Substitutions in a minibinder against a tetratricopeptide repeat protein

The target was a tetratricopeptide repeat protein from Enterobacteriaceae, a fold built from stacked pairs of helices. The binding site ran across several of those helices and their connecting loops, and the binder was a minibinder of 87 residues.

Target sequence: MESFSVEHWLPQATAGDSQARFYLGKIFSCGLGVHQDYKLAIYWFQLAAEQGHDDAQFNLGWVYHLGLGGYKHVQKASEWYQKAALQGHAEAQFHLGRLYAFSDLRNDGLAVEWFLCAAKQGYSSAQFKLGWMYHLGMCVEQSDRQAFHWFIRA

Starting binder sequence: MPLEELFKFLDKARRMFHMFVDDSDDNVKIFVKVVHDFVQELNKKGIERPSKKLLYKFFDNVIDALKKKGVDTKGLEKKRDEFVESQ

Folding the sequences together gives this model.
């Protein structure tokens, strides 16, 4: 499959194409036609992320958040997620909210703010999370009205 | 299945996983492993457009592994049916 191969994307990626670099990152992270290699995935994702590619910034954050292929690095995850989130990347906003709600970086105010950003863009996972947060009084003052509002939008 | 479509499907599957399943390292590693195995099967068999049967198999592998860990998968099972039948 030509579009799945490293050989297909490598010329464009070495020439500096951020989208090709992002695709190589995904190919190595999934092991698509090659041996899975998170260090190579990080390498290509980082090149694309430094060029401002928001999906690459999100994926790099996700790899660090979960510790895929190496040491978990929550601070690096938050930094890359934030770059994607500031570009309006809804999934990055959602995961940044999760870092502030449930990790060593806990900050309830920032958690709510980022979940709201994603939820206002219609990101279902963030809307569902906010529903539960209001239902349980997690990071926010408990409110059945707000919980219902966000649950029906999810 | 173009590369972009495959990655969009996998991204949607990840989002469905995060709606219904706790993000413990063990649960996420199960999802990542099943994704890897699914991608290898597509590549080995030269499948570009997986059938609904194959998409159900992907989700069943995730669900079965989570059930072995005692995770409640009922929400994911319902959402899987909605997603696959819309393809």

Near the target's N-terminus, the site offered the aromatic and aliphatic side chains of F4, W9, Y23 and L32. Its middle held W62 and L66, and its far end included F94, Y123, S124, S125 and F128. Among these lay the charged target residues K26, K72, E91, R98 and K129. The binder faced this surface mainly with its first two helices and the loop between them.

Each trial made one or more substitutions in the running best, which was initially the starting binder. All structures and binding effects described here, however plausible, were computed and not measured.

Trial 1. In this binder, D11L was predicted to leave binding about the same. D11, on the binder's first helix, had formed a salt bridge with target K26, whereas leucine only grazed target E91 and Y123. Elsewhere, binder R14 no longer sat close to the like charge of target K26, and binder D25 gained a hydrogen bond to target H65 and a salt bridge with target R98. These changes may have offset the lost bridge, or the bridge may have been worth little to begin with. D11 was retained.

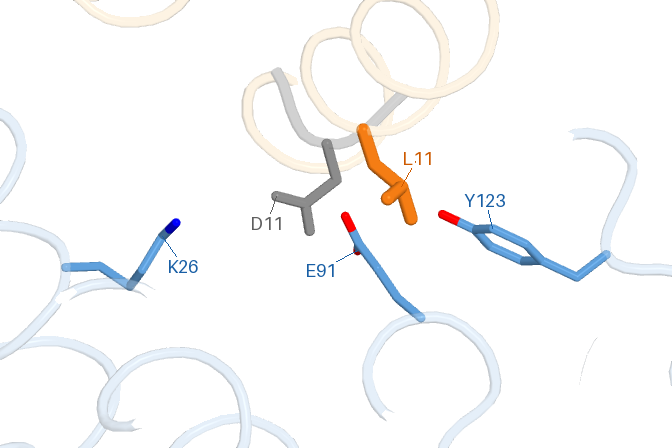
D11L beside target K26, E91 and Y123, with the old side chain in gray, the new one in orange and the target's residues in blue. These views use one predicted model apiece and draw its polar contacts as dashes; the text goes by what most predictions agree on, which may be fewer bonds.

Trial 2. The R15E variant was set against the running best, and its predicted binding was superior. R15, also on the first helix, had made a salt bridge with target E91, lain against target Y123 and formed a backbone hydrogen bond to target S125. Glutamate gave up the bridge, kept the other interactions and added a hydrogen bond to the backbone of target S124. A carboxylate is a good acceptor for a backbone amide, which may explain why it suited this spot. Binder M1 and P2 also gained contacts with target Y23 and F4, respectively, although binder D11 now sat near the like charge of target E91. R15E was carried forward.

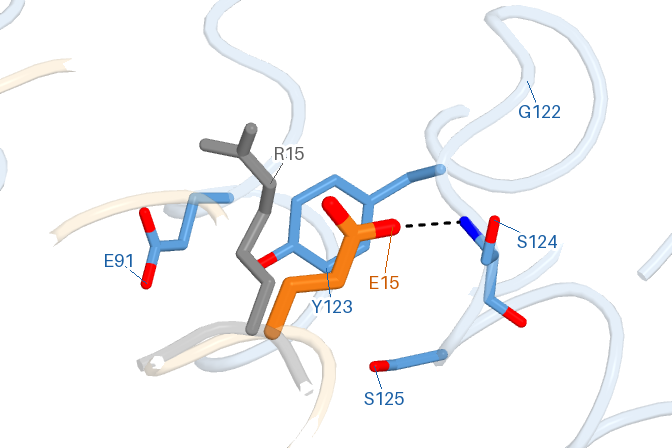
R15E with target E91, G122, Y123, S124 and S125.

Trial 3. For E15R/M19E, the model expected binding to hold. Arginine recovered the salt bridge with target E91 but lost the hydrogen bonds to target S124 and S125. One helical turn along, binder M19 had rested against target S124, S125, F128 and A154, and the glutamate replacing it made only faint contact there. Meanwhile, binder L6 and N43 gained contact with target L32, and N43 formed a hydrogen bond to the backbone of target G31. Those gains may have compensated, but the contacts did not clearly explain the even result. Neither substitution was kept.

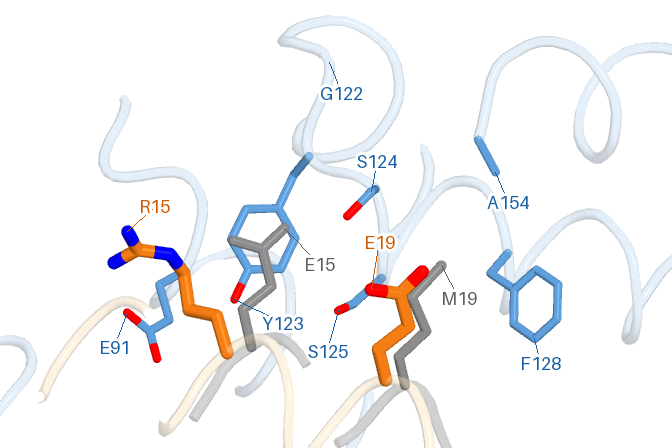
E15R/M19E with target E91, Y123, S124, S125, F128 and A154.

Trial 4. The E15R/H36S pair spared predicted affinity for the target. Arginine again exchanged the hydrogen bond to target S124 for a salt bridge with target E91. On the second helix, binder H36 had leaned on target Q36, while the smaller serine formed a hydrogen bond to the backbone of target C30. Binder Q40 lost its bond to the backbone of target G31. Since arginine at position 15 had ranked below glutamate on its own, serine may have made up some of the difference, but it was never tested alone. The running best was unchanged.

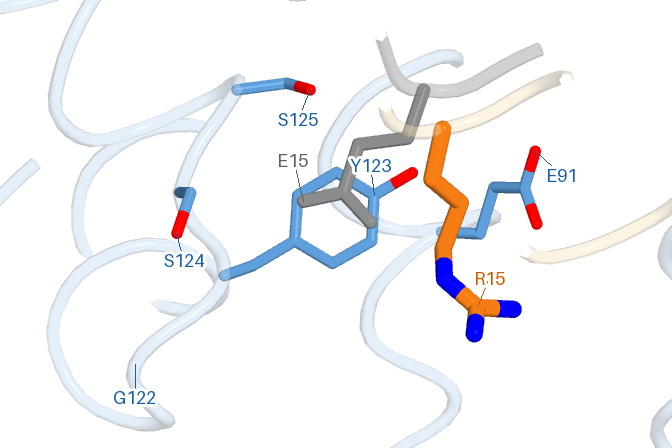
E15R with target E91, G122, Y123, S124 and S125.

Trial 5. Against the running best, E4N was predicted to make a poorer binder. Glutamate and asparagine alike only brushed target Y23 from this position early in the first helix, so the direct contacts did not explain the decline. Binder M1 did lose contact with target Y23, and binder E48 with target M1, which suggested an indirect effect on how this end of the interface was seated. E4 stayed.

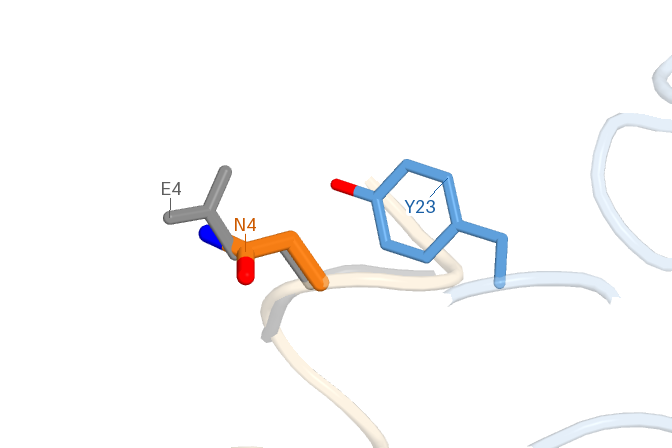
E4N beside target Y23.

Trial 6. In this binder, V28D was predicted to boost binding greatly. V28, on the second helix, had sat against target W62 and L66. Aspartate kept those contacts and added a salt bridge with target R98. Putting a charge beside hydrophobic groups usually carries a cost in lost hydration, but here an arginine was within reach, and that pairing probably supplied much of the gain. Among other adjustments, binder D23 met target F102 and binder D25 met target L66, while binder H18 lost contact with target H95. V28D joined R15E in the running best.

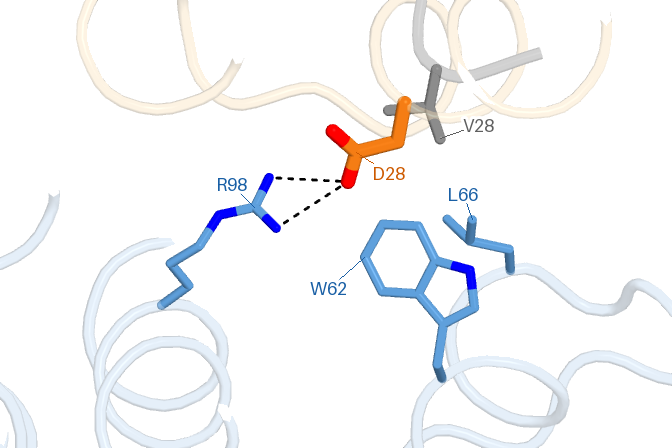
V28D with target W62, L66 and R98.

Trial 7. The M16I/K29L variant was compared with the running best, and its computed binding was stronger. Binder M16, on the first helix, had no consistent contact with the target, and isoleucine only just reached target S125. On the second helix, both the old K29 and the new L29 lay against target L66. Leucine offered a fully nonpolar partner for that side chain, a plausible advantage, but neither substitution was isolated and so neither could take the credit. Binder M1 also regained target Y23, and binder E48 met target F4. Both substitutions were carried forward.

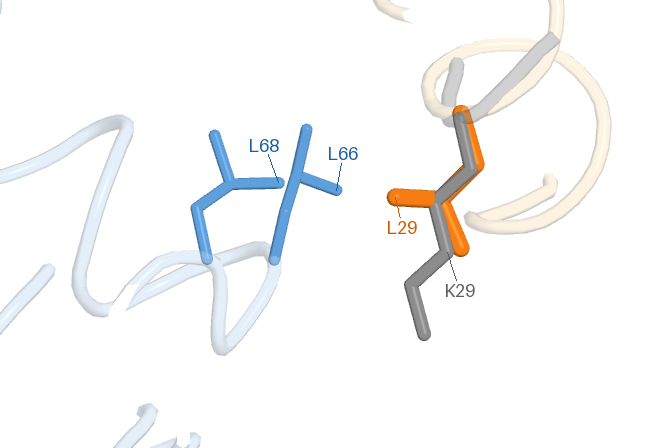
K29L with target L66 and L68.

Trial 8. For D23S, the model expected binding to fall steeply. D23, in the loop between the binder's first two helices, had formed salt bridges with target R98 and K129 and rested against target F102. Serine made no lasting contact. The binder also shifted on the target, and its M1 and P2 lost their hold on target W9, Y23 and F4. A short, neutral side chain apparently could not secure this loop, with consequences reaching the opposite end of the site. D23 was retained.

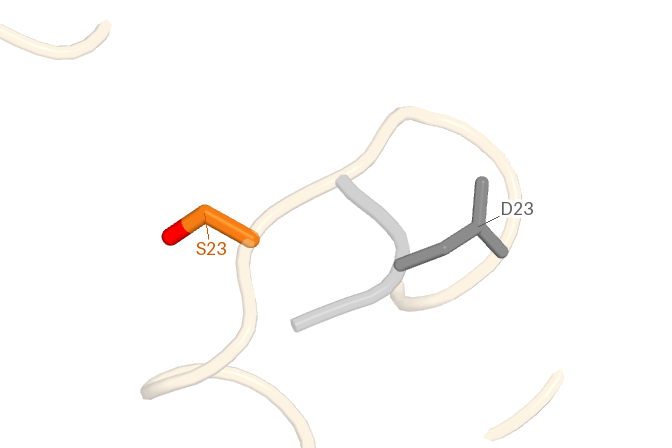
D23S, with the old binder laid onto the new pose and no target residue near enough to be drawn.

Trial 9. The P2R/K12E pair compromised predicted affinity for the target. Binder P2, at the start of the first helix, had lain against target F4, whereas arginine only skimmed target S3 and F4. Binder K12 had made slight contact with target S124, and glutamate made none that persisted. Binder M1 also came away from target W9 and Y23, and binder E15 lost a hydrogen bond to target S124. Proline rings sit well against aromatic rings, so that loss may have mattered, though either substitution could have been responsible. Both were dropped.

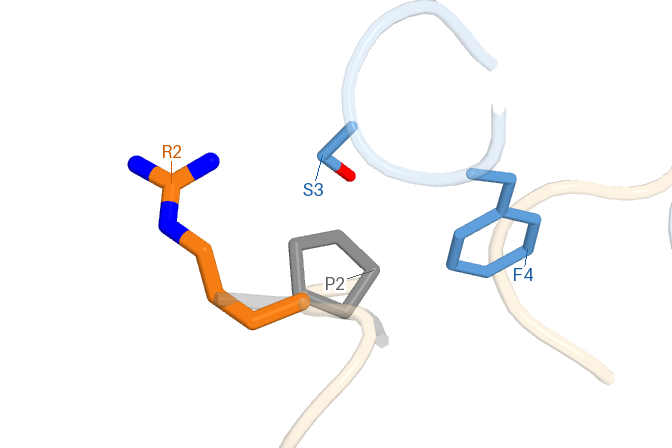
P2R with target S3 and F4.

Trial 10. Against the running best, M19F/E48Y was predicted to give a weaker binder. Phenylalanine at binder position 19 kept methionine's contacts with target S124, F128 and A154, and met target S125 through a backbone hydrogen bond. At binder loop position 48, tyrosine kept contact with target F4 and exchanged target M1 for L32. Binder H18 and D23 gained interactions with target R98, while binder L3 lost target I27. The rigid rings may have fitted less well than the flexible side chains they replaced, but the contacts showed no clear cause. Neither was kept.

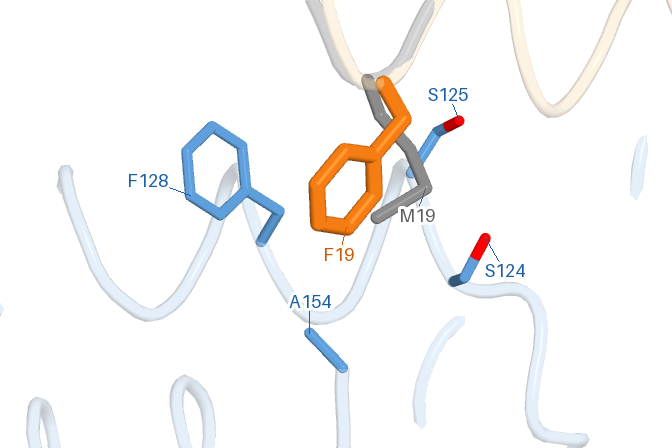
M19F with target S124, S125, F128 and A154.

Trial 11. In this binder, M19Q/D25S was predicted to reduce binding sharply. The variant could not be placed reliably on the target, so its new contacts were unknown. In the running best, binder M19 had covered the patch around target F128, while binder D25, on the second helix, had touched target L66 and formed a salt bridge with target K72. Making one side chain more polar and removing the other's charge may have loosened both regions together. The loss could not be assigned to either alone, particularly as M19E had been tolerated in a different pairing. The running best stood.

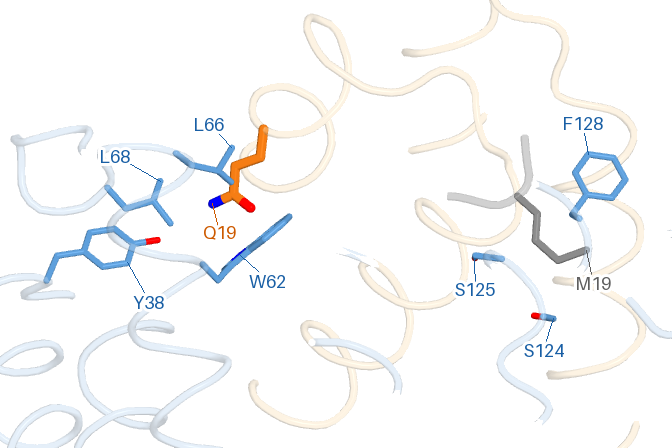
M19Q, with the variant laid onto the earlier design's pose, and target Y38, W62, L66, L68, S124, S125 and F128.

Trial 12. The D28A variant was set against the running best, and its modelled binding was inferior. Alanine still touched target L66 but lost the contact with target W62 and the salt bridge with target R98. Binder V32 also lost contact with target W62, and gains by binder H18, F20 and D23 evidently did not compensate. Both valine and alanine had now ranked below aspartate, supporting the inference that this position benefited from a negative charge as well as from packing. D28 stayed.

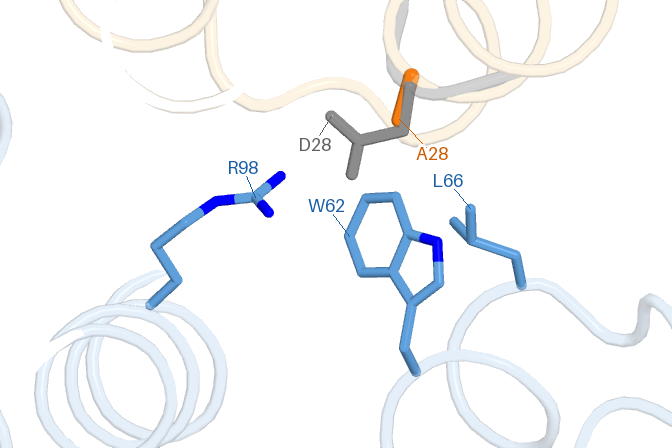
D28A with target W62, L66 and R98.

Trial 13. For D23L, the model expected binding to hold roughly steady. Leucine gave up the salt bridges with target R98 and K129 and the contact with target F102, and instead nestled against target F94, R98 and K129. Arginine and lysine have long hydrocarbon stems that can accommodate a nonpolar neighbor. Target R98 also gained a backbone hydrogen bond with binder S24 and a salt bridge with binder D25. Packing and help from adjacent residues thus appeared to replace the charge, as serine had been unable to do. With no predicted advantage for leucine, D23 was retained.

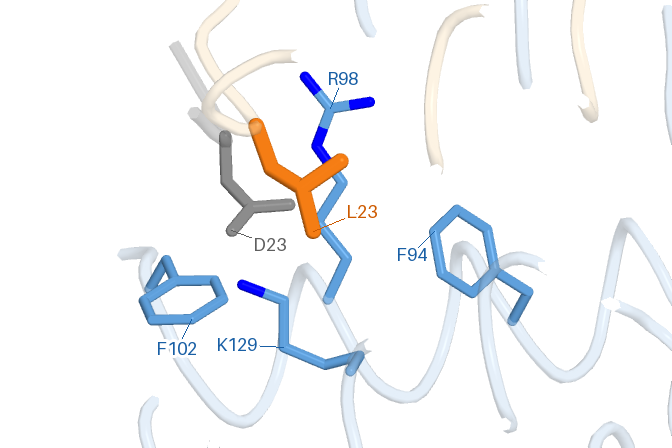
D23L with target F94, R98, F102 and K129.

Trial 14. The D11N substitution left predicted affinity essentially intact. Binder D11 had been close to the like charge of target E91, and neutral asparagine removed that apparent repulsion while making only marginal contact with the same residue. Together with the leucine variant, this suggested that position 11 contributed little either way. An unfavorable-looking charge pair need not be costly, perhaps in this case because binder R14 was already paired with target E91. D11 stayed.

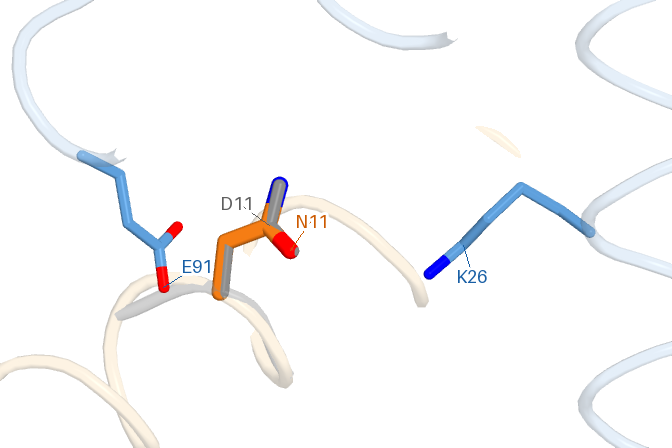
D11N with target K26 and E91.

Trial 15. Against the running best, D23Q was predicted to make a poorer binder. Glutamine lay against target F94 and R98 and formed a hydrogen bond to target K129, replacing aspartate's salt bridges and its contact with target F102. Binder M1 lost target Y23, and binder V32 lost target L68. Across the variants at position 23, a consistent reading was that glutamine reached the target where serine did not, but offered neither aspartate's charge nor leucine's hydrophobic surface. It was not kept.

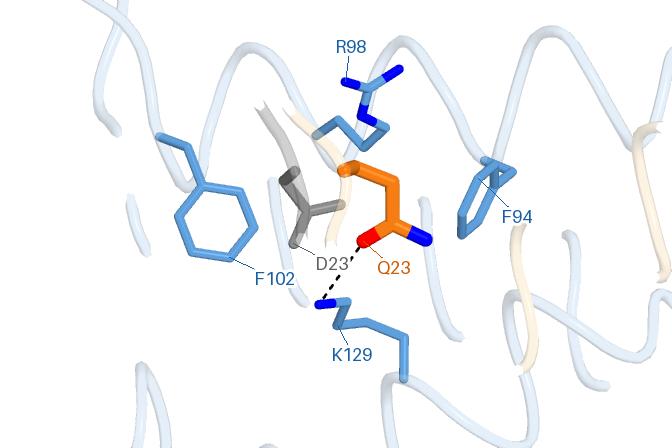
D23Q with target F94, R98, F102 and K129.

The best design overall came from trial 7 and carried R15E/M16I/V28D/K29L. It was predicted to bind far better than the starting binder, and its interface was modelled with confidence.

Final binder sequence: MPLEELFKFLDKAREIFHMFVDDSDDNDLIFVKVVHDFVQELNKKGIERPSKKLLYKFFDNVIDALKKKGVDTKGLEKKRDEFVESQ

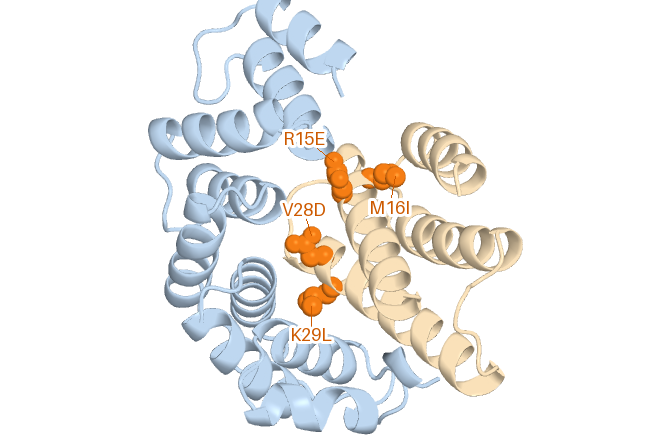
The whole final complex, with the target in pale blue, the binder in pale orange and the side chains that differ from the start as orange spheres.

Against this target, the predictions favored acidic side chains facing the basic residues R98, K129 and K72. The clearest case was aspartate at binder position 28, which paired with target R98 while lying against target W62 and L66. Binder position 23 did about equally well with aspartate or leucine. Binder D25 paired with target K72, although its contribution was never isolated. At binder position 15, glutamate bonded to the backbone of target S124 was preferred to arginine paired with target E91.

Around these polar contacts, the favored design kept nonpolar packing: binder M1, P2, L3 and L6 on the patch around target F4, W9 and Y23, binder M19 by target F128, and binder L29 and V32 across target W62, L66 and L68. L29 was supported only in combination with I16, and binder position 11 tolerated both replacements tried. The predictions argued against neutral polar side chains at binder position 23, especially serine, and against valine or alanine at position 28. They also disfavored E4N and the pairs P2R/K12E, M19F/E48Y and, most strongly of these, M19Q/D25S.